Researcher: The target is a DUF551 domain-containing protein from Pedobacter, possibly just one domain of it, and the binder is a nanobody.

Target sequence: MEIKLDQNSLPADQQHIRFQIVVQELYGIWHEGVYIADEDIFKVNNEVWYDLWSEIVRWEPVNQEIGPH

Starting nanobody: QVQLQESGGGLVQAGGSLRLSCAASGSISNFKAMGWYRQAPGKEREFVAGIKITGRTYYADSVKGRFTISRDNAKNTVYLQMNSLKPEDTAVYYCAVFLKRISSSDFYNPGAVDYWGQGTQVTVSS

Structure prediction before any mutation:
Amino acid sequence: MEIKLDQNSLPADQQHIRFQIVVQELYGIWHEGVYIADEDIFKVNNEVWYDLWSEIVRWEPVNQEIGPH
Amino acid sequence: QVQLQESGGGLVQAGGSLRLSCAASGSISNFKAMGWYRQAPGKEREFVAGIKITGRTYYADSVKGRFTISRDNAKNTVYLQMNSLKPEDTAVYYCAVFLKRISSSDFYNPGAVDYWGQGTQVTVSS
């Protein structure tokens, strides 16, 4: 279930998440990354990260892959 | 467009306690972080404690376990509870606010501060 970002609805530090950014919201695009609490960012990799307060719209936890049947 | 008003400073005996307050007023709210800094005579202004709007706190090593920072986001007010005060804590204490996202290391860069208070004197006698 997606969670609108605000100061009371943050992931845990270092939590793996999927998220949407402001400039792509109308396209329904999701990114995967990690919440870095000390930096106030969602980080995709060392070169790609987004400002928590100005660039992030919503997020959800990443579910672990279910093994094969 | 932010005014910061510190209060709570004064003279106290070593081992005593003080509580500093800083109220922010003006046209801007929702500061992403607030903090306390101090400057003793002949020394540079140094970081004491910081708190992000998320509630995450940061302390200089010299005050860990003795000082506690807190904030009331609804009142745009930050507090510093200072316990077990020592003569080396004697300084002018400054409130600081950050309008934008900062890393935790940016607390140690006074140049990253957006607005400063005017300061309140804390004097700890031996």
């Amino acid at each position: 279930m997606e969670i609108k970002l605000d100061q009371n609805s943050l992931p845990a530090d270092q939590q793996h998440i999927r998220f949407q950014i402001v400039v792509q919201e109308l396209y329904g695009i999701w990114h995967e990354g990690v919440y870095i609490a000390d930096e106030d960012i969602f980080k995709v990799n060392n070169e790609v990260w987004y400002d928590l307060w100005s660039e992030i719209v919503r997020w959800e936890p990443v579910n672990q892959e279910i093994g094969p049947h | 467009q932010v005014q910061l008003q510190e209060s709570g400073g004064g003279l106290v005996q070593a081992g005593g306690s003080l509580r500093l307050s800083c109220a922010a007023s003006g046209s801007i709210s929702n500061f992403k972080a607030m903090g306390w800094y101090r400057q003793a005579p002949g020394k540079e202004r140094e970081f004491v404690a910081g708190i992000k709007i998320t509630g995450r706190t940061y302390y200089a090593d010299s005050v860990k376990g003795r000082f506690t920072i807190s904030r009331d986001n609804a009142k745009n007010t930050v507090y510093l509870q200072m316990n077990s005060l020592k003569p080396e804590d004697t300084a002018v204490y400054y409130c600081a606010v950050f309008l934008k996202r900062i890393s935790s290391s940016d607390f140690y860069n006074p140049g990253a501060v957006d607005y400063w208070g005017q300061g309140t004197q804390v004097t700890v006698s031996s």

What does the site look like?

Modeller: It is acidic, with a hydrophobic flank. The target's loops supply Asp13, Asp38 and Glu39, and its strands Asp40 and Asp51, alongside Leu10, Ala37, Ile41, Trp49 and the helical Trp53. All structures and binding effects here are computed, not measured. Numbering runs sequentially along each chain, without an antibody scheme, and mutations always belong to the nanobody.

Researcher: With the starting nanobody as the working design, what does p.Arg101Tyr + p.Ser103Phe + p.Ser104Glu do?

Modeller: It is predicted to be severely damaging, leaving no reliable binding pose. In CDR3, Arg101 forms a salt bridge with target Asp51 and hydrogen-bonds to the target's Glu39 backbone, while Ser104 pairs backbones with target Asp38. Ser103 only grazes the site. Losing a positive charge and adding a negative one plausibly suits this acidic surface poorly.

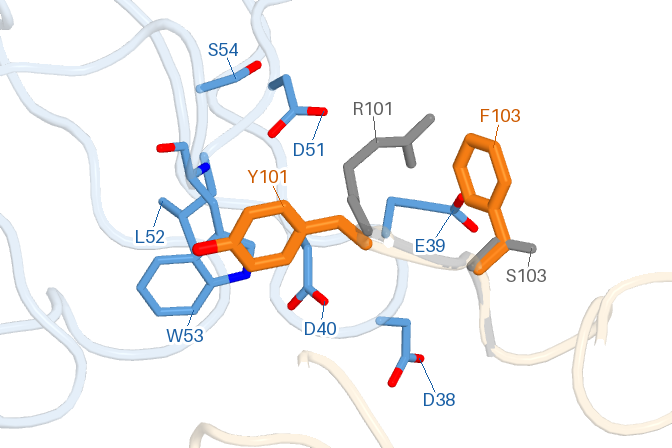
p.Arg101Tyr and p.Ser103Phe overlaid on the working pose near target Asp38, Glu39 and Asp51, with old side chains gray, new ones orange and target residues blue. These views use one predicted model apiece and draw its polar contacts as dashes; a bond that most other predictions lack is treated as absent in the text.

Researcher: And p.Arg56Lys + p.Tyr58Met + p.Ser103His + p.Ser104Leu?

Modeller: This candidate is predicted to be very damaging, with no dependable placement. In CDR2, Arg56 bridges target Asp13 and Asp38, and Tyr58 hydrogen-bonds to that same Asp38. Lysine may span two carboxylates less well, and methionine lacks the hydroxyl, but the CDR3 mutations could also be responsible.

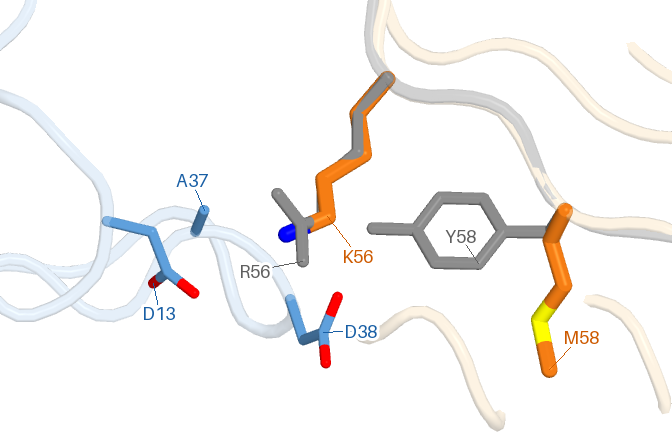
p.Arg56Lys and p.Tyr58Met overlaid on the working pose near target Asp13, Ala37 and Asp38.

Researcher: How does p.Lys32Arg + p.Gly55Asn fare?

Modeller: The pair is predicted to be advantageous and becomes the working design. In CDR1, Lys32 only rests against target Trp53; arginine keeps that contact and adds a salt bridge to target Asp51, probably through its longer reach. Arg101 switches its bridge from target Asp51 to Glu39, while Lys52 and Ile53 lose contact with the target's Ala37 backbone and Gln7, respectively. Position 55 makes no lasting contact either way, though its share is unknown.

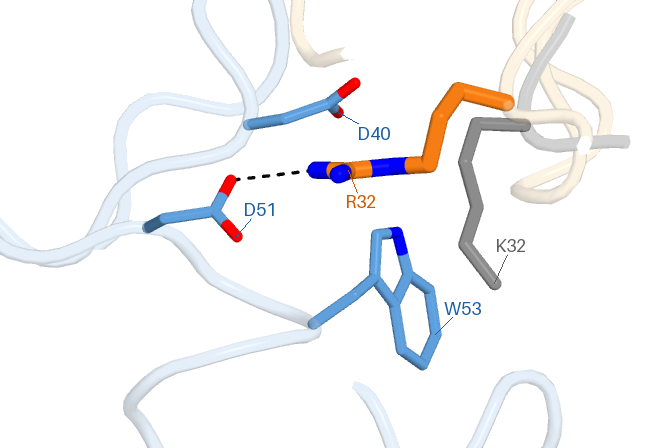
p.Lys32Arg with target Asp40, Asp51 and Trp53.

Researcher: What about p.Lys52Val + p.Thr54Pro + p.Ile102Arg + p.Ser103Gly?

Modeller: Heavily damaging, the prediction says, and the pose becomes uncertain. Valine cannot replace the salt bridge from Lys52 to target Asp40. Thr54 nestles against target Leu10 and Trp53, where proline might distort CDR2. Positions 102 and 103 have little contact to lose.

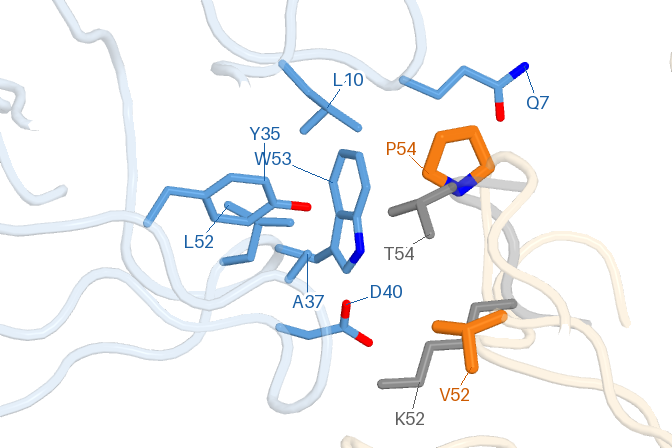
p.Thr54Pro and p.Lys52Val overlaid on the working pose near target Leu10, Asp40 and Trp53.

Researcher: Take p.Arg101Pro + p.Ser104Gly.

Modeller: That is predicted to be strongly damaging, with no credible complex. Proline removes the charge that pairs with target Glu39 and the long side chain lying against target Asp40 and Ile41. Glycine could still bond to the target's Asp38 backbone, but may loosen the loop.

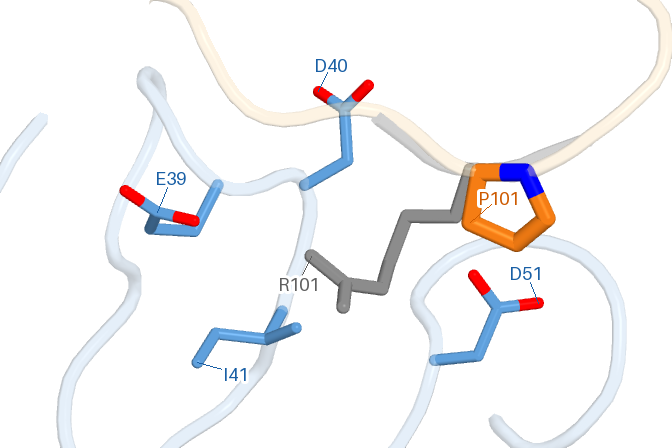
p.Arg101Pro overlaid on the working pose near target Glu39, Asp40 and Ile41.

Researcher: What happens with p.Lys52Asn + p.Arg101Tyr + p.Ser103Asn?

Modeller: The predicted effect is severely damaging, and no clear pose emerges. The new side chains can hydrogen-bond, but the charges at 52 and 101, which pair with target Asp40 and Glu39, are gone. Polarity alone may not suffice here.

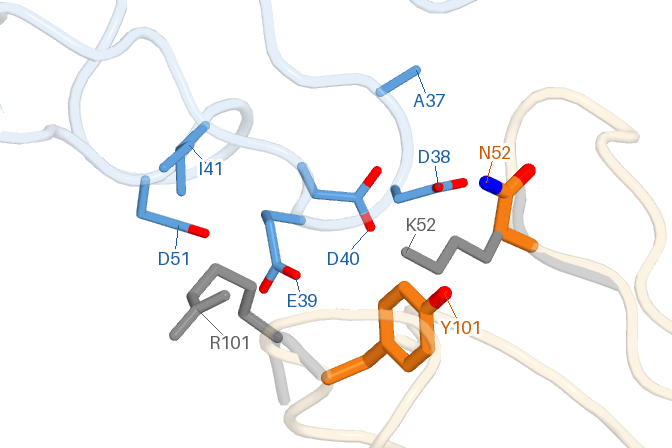
p.Arg101Tyr and p.Lys52Asn overlaid on the working pose near target Asp38, Glu39 and Asp40.

Researcher: And p.Ile53Arg + p.Tyr58Asn + p.Ser105Gly?

Modeller: These are predicted to be advantageous, and all three join the working design. Arg53 lies against target Trp53 as isoleucine did, adding positive charge that may suit the acidic site. Lys52 regains the target's Ala37 backbone, Arg101 regains target Asp51, and Ser104 rearranges its bonding to target Asp38. Yet Asn58 gives up the hydrogen bond to that aspartate, Arg56 loses both salt bridges, and position 105 stays out of steady contact. The contacts do not fully explain the gain.

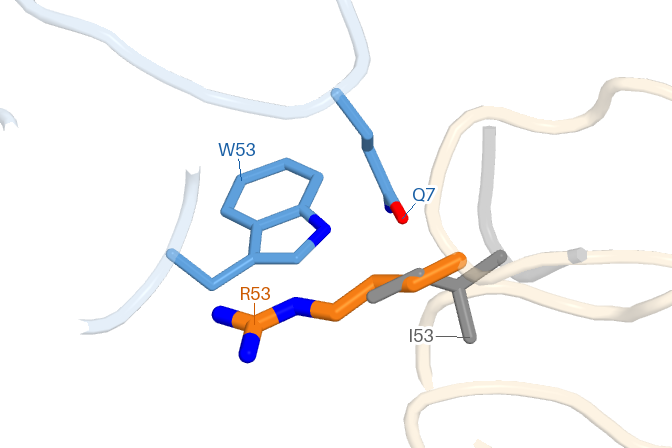
p.Ile53Arg with target Gln7 and Trp53.

Researcher: What comes of p.Arg32Leu + p.Arg56Val + p.Arg101His?

Modeller: It is predicted to be badly damaging, without a trustworthy pose. Arg32 and Arg101 both bridge to target Asp51, Arg101 also to target Glu39, and Arg56 leans on target Ala37. Two hydrocarbons and a mostly neutral histidine probably leave those acids without partners.

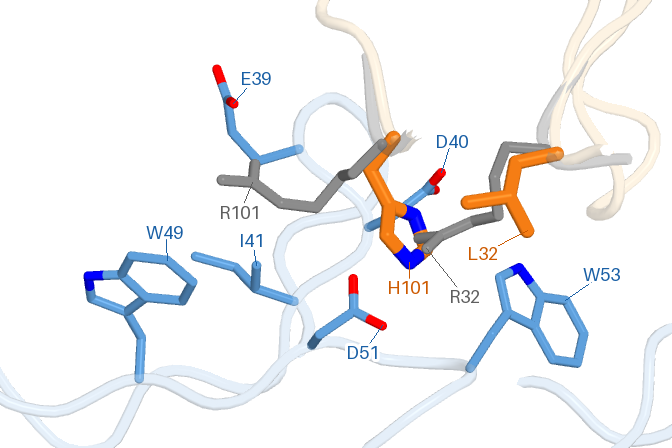
p.Arg101His and p.Arg32Leu overlaid on the working pose near target Glu39, Asp51 and Trp53.

Researcher: Consider p.Arg53Thr + p.Thr54Tyr + p.Arg101His + p.Ser103Tyr.

Modeller: This set is predicted to be highly damaging, with no settled placement. Positions 53 and 54 both touch target Trp53, and one shrinks while the other grows bulky. Histidine at 101 also lacks arginine's reach and dependable charge, which may matter as much.

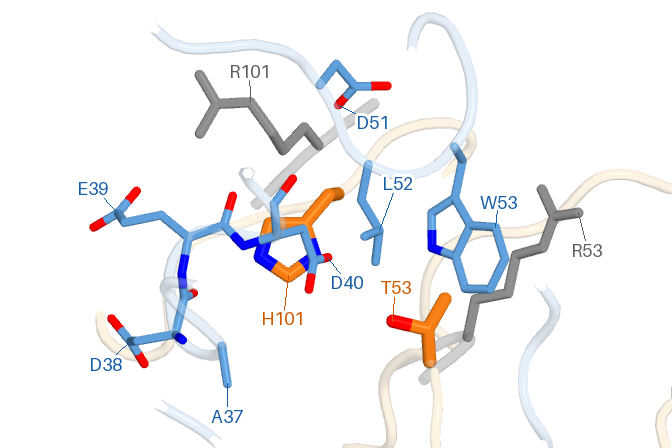
p.Arg101His and p.Arg53Thr overlaid on the working pose near target Glu39, Asp51 and Trp53.

Researcher: How about p.Lys52Arg + p.Arg101Tyr + p.Val113Ala?

Modeller: The prediction is strongly damaging, and the complex is unresolved. Position 52 keeps its charge, and Val113 in CDR3 has no regular target contact. Suspicion falls on Tyr101, which cannot form salt bridges with target Glu39 and Asp51, though it is not tested alone.

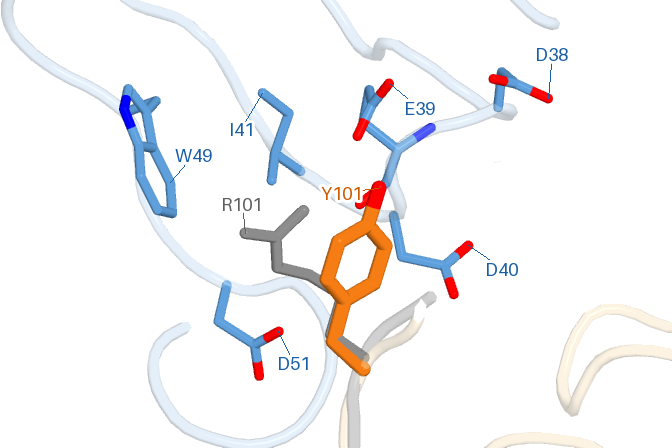
p.Arg101Tyr overlaid on the working pose near target Glu39, Trp49 and Asp51.

Researcher: And p.Met34Val + p.Lys52Arg?

Modeller: The pair is predicted to be very damaging, although a pose survives. Lys52 bonds to the target's Ala37 and Asp38 backbones and bridges to its Asp40; here arginine merely brushes target Glu39. Arg101 also loses its bridge to target Asp51. Position 34 in CDR1 makes no steady contact, but a smaller residue there might shift the loops from within.

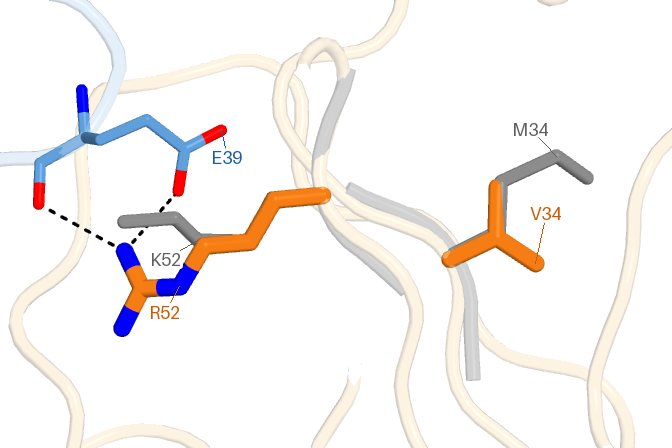
p.Lys52Arg and p.Met34Val with target Glu39, the earlier binder overlaid on the new pose.

Researcher: What does p.Ala33Gly + p.Lys52Arg + p.Ser103Arg + p.Phe107Trp give?

Modeller: It is predicted to be advantageous and becomes the working design. This time Arg52 bridges to target Asp40 and bonds to the target's Asp38 backbone, so its fit appears to depend on the accompanying mutations. Gly33 might make room, though neither it nor Trp107 holds the target, and Arg103 only skims target Asp38 and Glu39. Arg56 recovers both salt bridges, Ser104 returns to backbone pairing with target Asp38 in place of its other bonds there, and Arg101 lets go of target Asp51. No single mutation can take the credit.

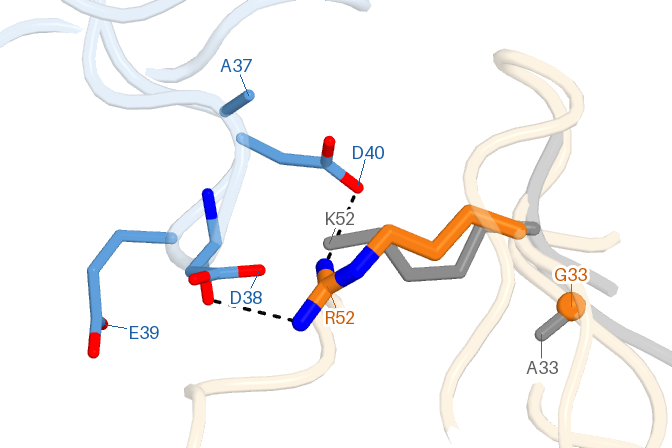
p.Lys52Arg and p.Ala33Gly with target Ala37, Asp38, Glu39 and Asp40.

Researcher: What about p.Thr54Ile + p.Arg103Asn + p.Ser104Leu?

Modeller: Severely damaging is the prediction, with no convincing pose. Ser104 now hydrogen-bonds to target Glu39 as well as Asp38, and leucine has no hydroxyl to offer. Isoleucine may crowd target Leu10 and Trp53, while position 103 loses its charge.

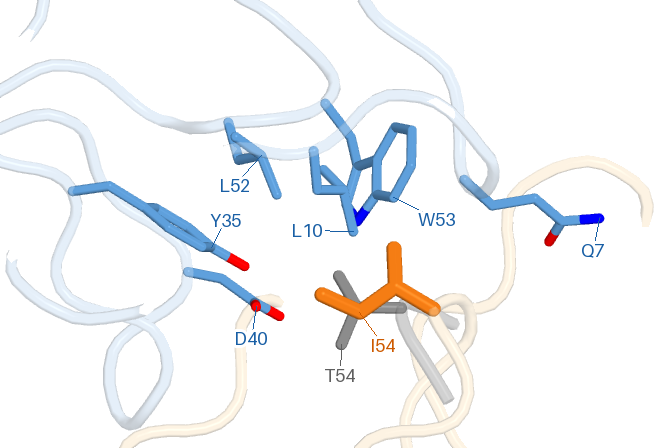
p.Thr54Ile overlaid on the working pose near target Leu10, Tyr35 and Trp53.

Researcher: And p.Arg32Lys + p.Arg103Ser?

Modeller: Restoring these starting residues is predicted to be heavily damaging. Lys32 still touches target Trp53 but misses the bridge to target Asp51, and Ser104 loses its backbone pairing with target Asp38. This supports arginine at 32, though the lost charge at 103 may also count.

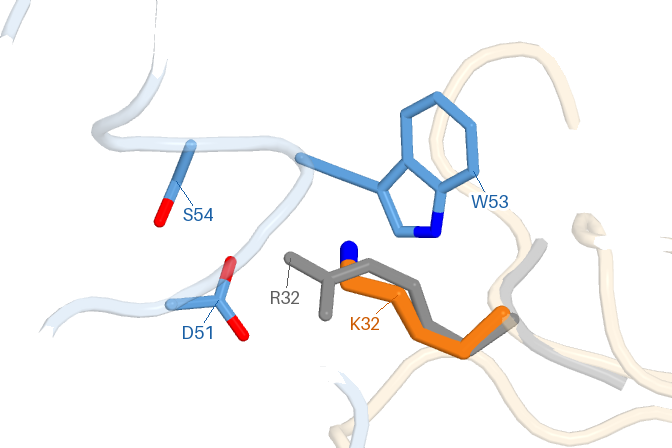
p.Arg32Lys with target Asp51, Trp53 and Ser54.

Researcher: How does p.Thr54Trp + p.Ile102Tyr + p.Ser104Tyr fare?

Modeller: It is predicted to be very damaging, leaving the placement uncertain. Large rings replace Thr54, against target Leu10 and Trp53, and Ser104, against target Asp38 and Glu39, with another at the peripheral position 102. Crowding is a reasonable guess.

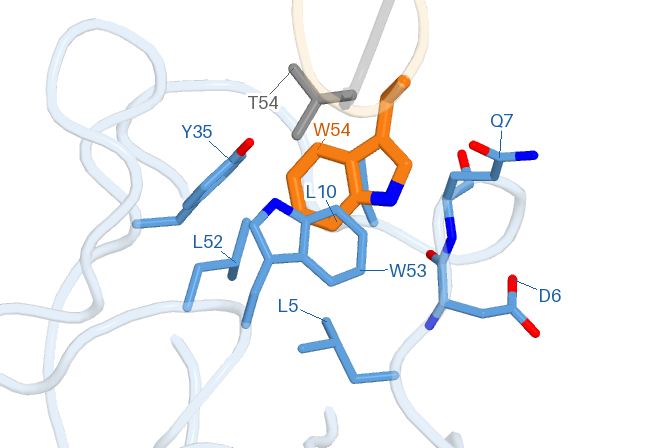
p.Thr54Trp overlaid on the working pose near target Gln7, Leu10 and Trp53.

Researcher: Take p.Arg52Lys + p.Arg103Gly.

Modeller: This is predicted to be strongly damaging. Lys52 keeps the bond to the target's Asp38 backbone but loses the packing and the bridge to target Asp40, and Arg56 loses target Asp13. Lysine makes that Asp40 bridge in earlier designs, so context seems to matter. Gly103 still grazes the site, but without a charge.

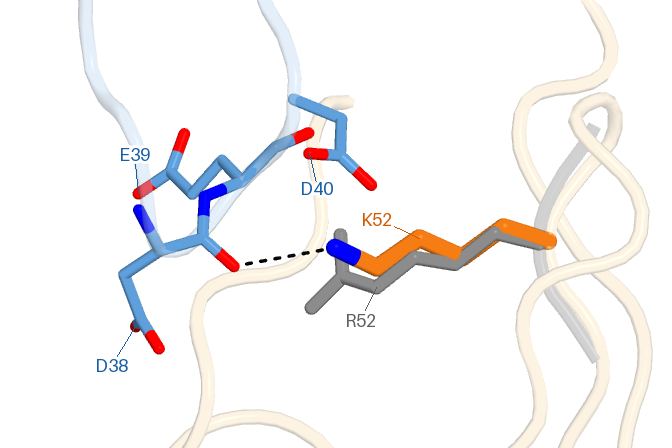
p.Arg52Lys with target Asp38, Glu39 and Asp40, the earlier binder overlaid on the new pose.

Researcher: And p.Arg52Phe + p.Arg103Ser?

Modeller: The candidate is predicted to be severely damaging, with no reliable pose. Phenylalanine's side chain can neither pair with target Asp40 nor bond to the target's Asp38 backbone, and serine removes another positive charge near that loop.

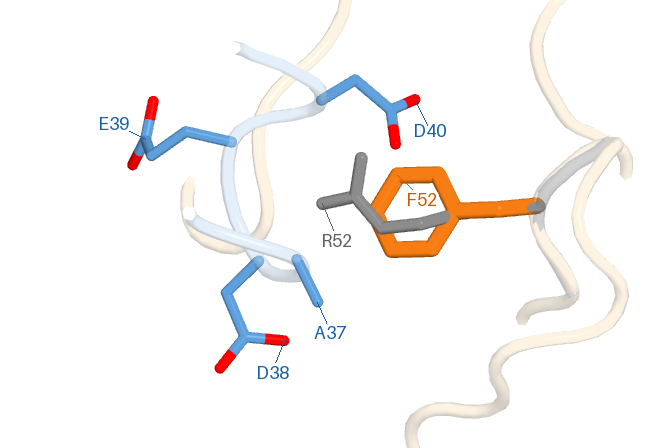
p.Arg52Phe overlaid on the working pose near target Asp38, Glu39 and Asp40.

Researcher: Which design is best overall?

Modeller: The one carrying p.Lys32Arg + p.Ala33Gly + p.Lys52Arg + p.Ile53Arg + p.Gly55Asn + p.Tyr58Asn + p.Ser103Arg + p.Ser105Gly + p.Phe107Trp. It is predicted to be far better than the start, with a confidently modelled interface.

Final sequence: QVQLQESGGGLVQAGGSLRLSCAASGSISNFRGMGWYRQAPGKEREFVAGIRRTNRTNYADSVKGRFTISRDNAKNTVYLQMNSLKPEDTAVYYCAVFLKRIRSGDWYNPGAVDYWGQGTQVTVSS

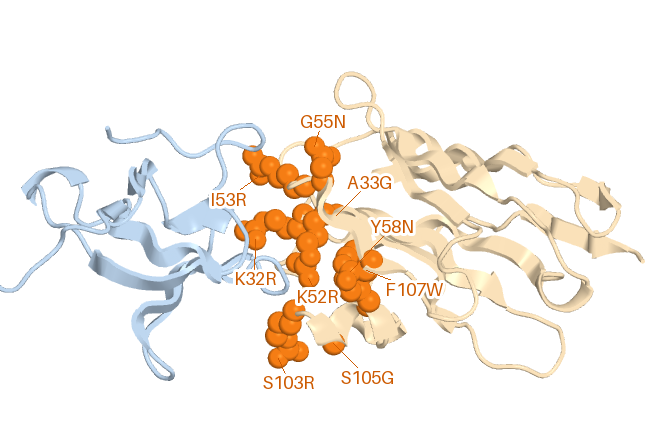
The whole final complex, target pale blue and nanobody pale orange, with side chains that differ from the start as orange spheres.

Researcher: So what does this target want from a binder?

Modeller: The predictions favor long, positively charged side chains facing its acids: Arg32 for target Asp51, Arg52 for target Asp40, Arg56 for target Asp13 and Asp38, and Arg101 for target Glu39, lying also against target Ile41 and Trp49. Arg32, Arg53 and a compact Thr54 cover target Trp53, with Thr54 also touching target Leu10. A small, polar Ser104 bonds to target Asp38 and Glu39, and framework Arg71 to target Gln7. Arg103 may help through charge despite scant contact.

They disfavor neutral residues at 52 or 101, replacing Thr54 or Ser104, especially with bulky groups, and treating lysine and arginine as interchangeable. Because every candidate combines mutations, these preferences remain inferences.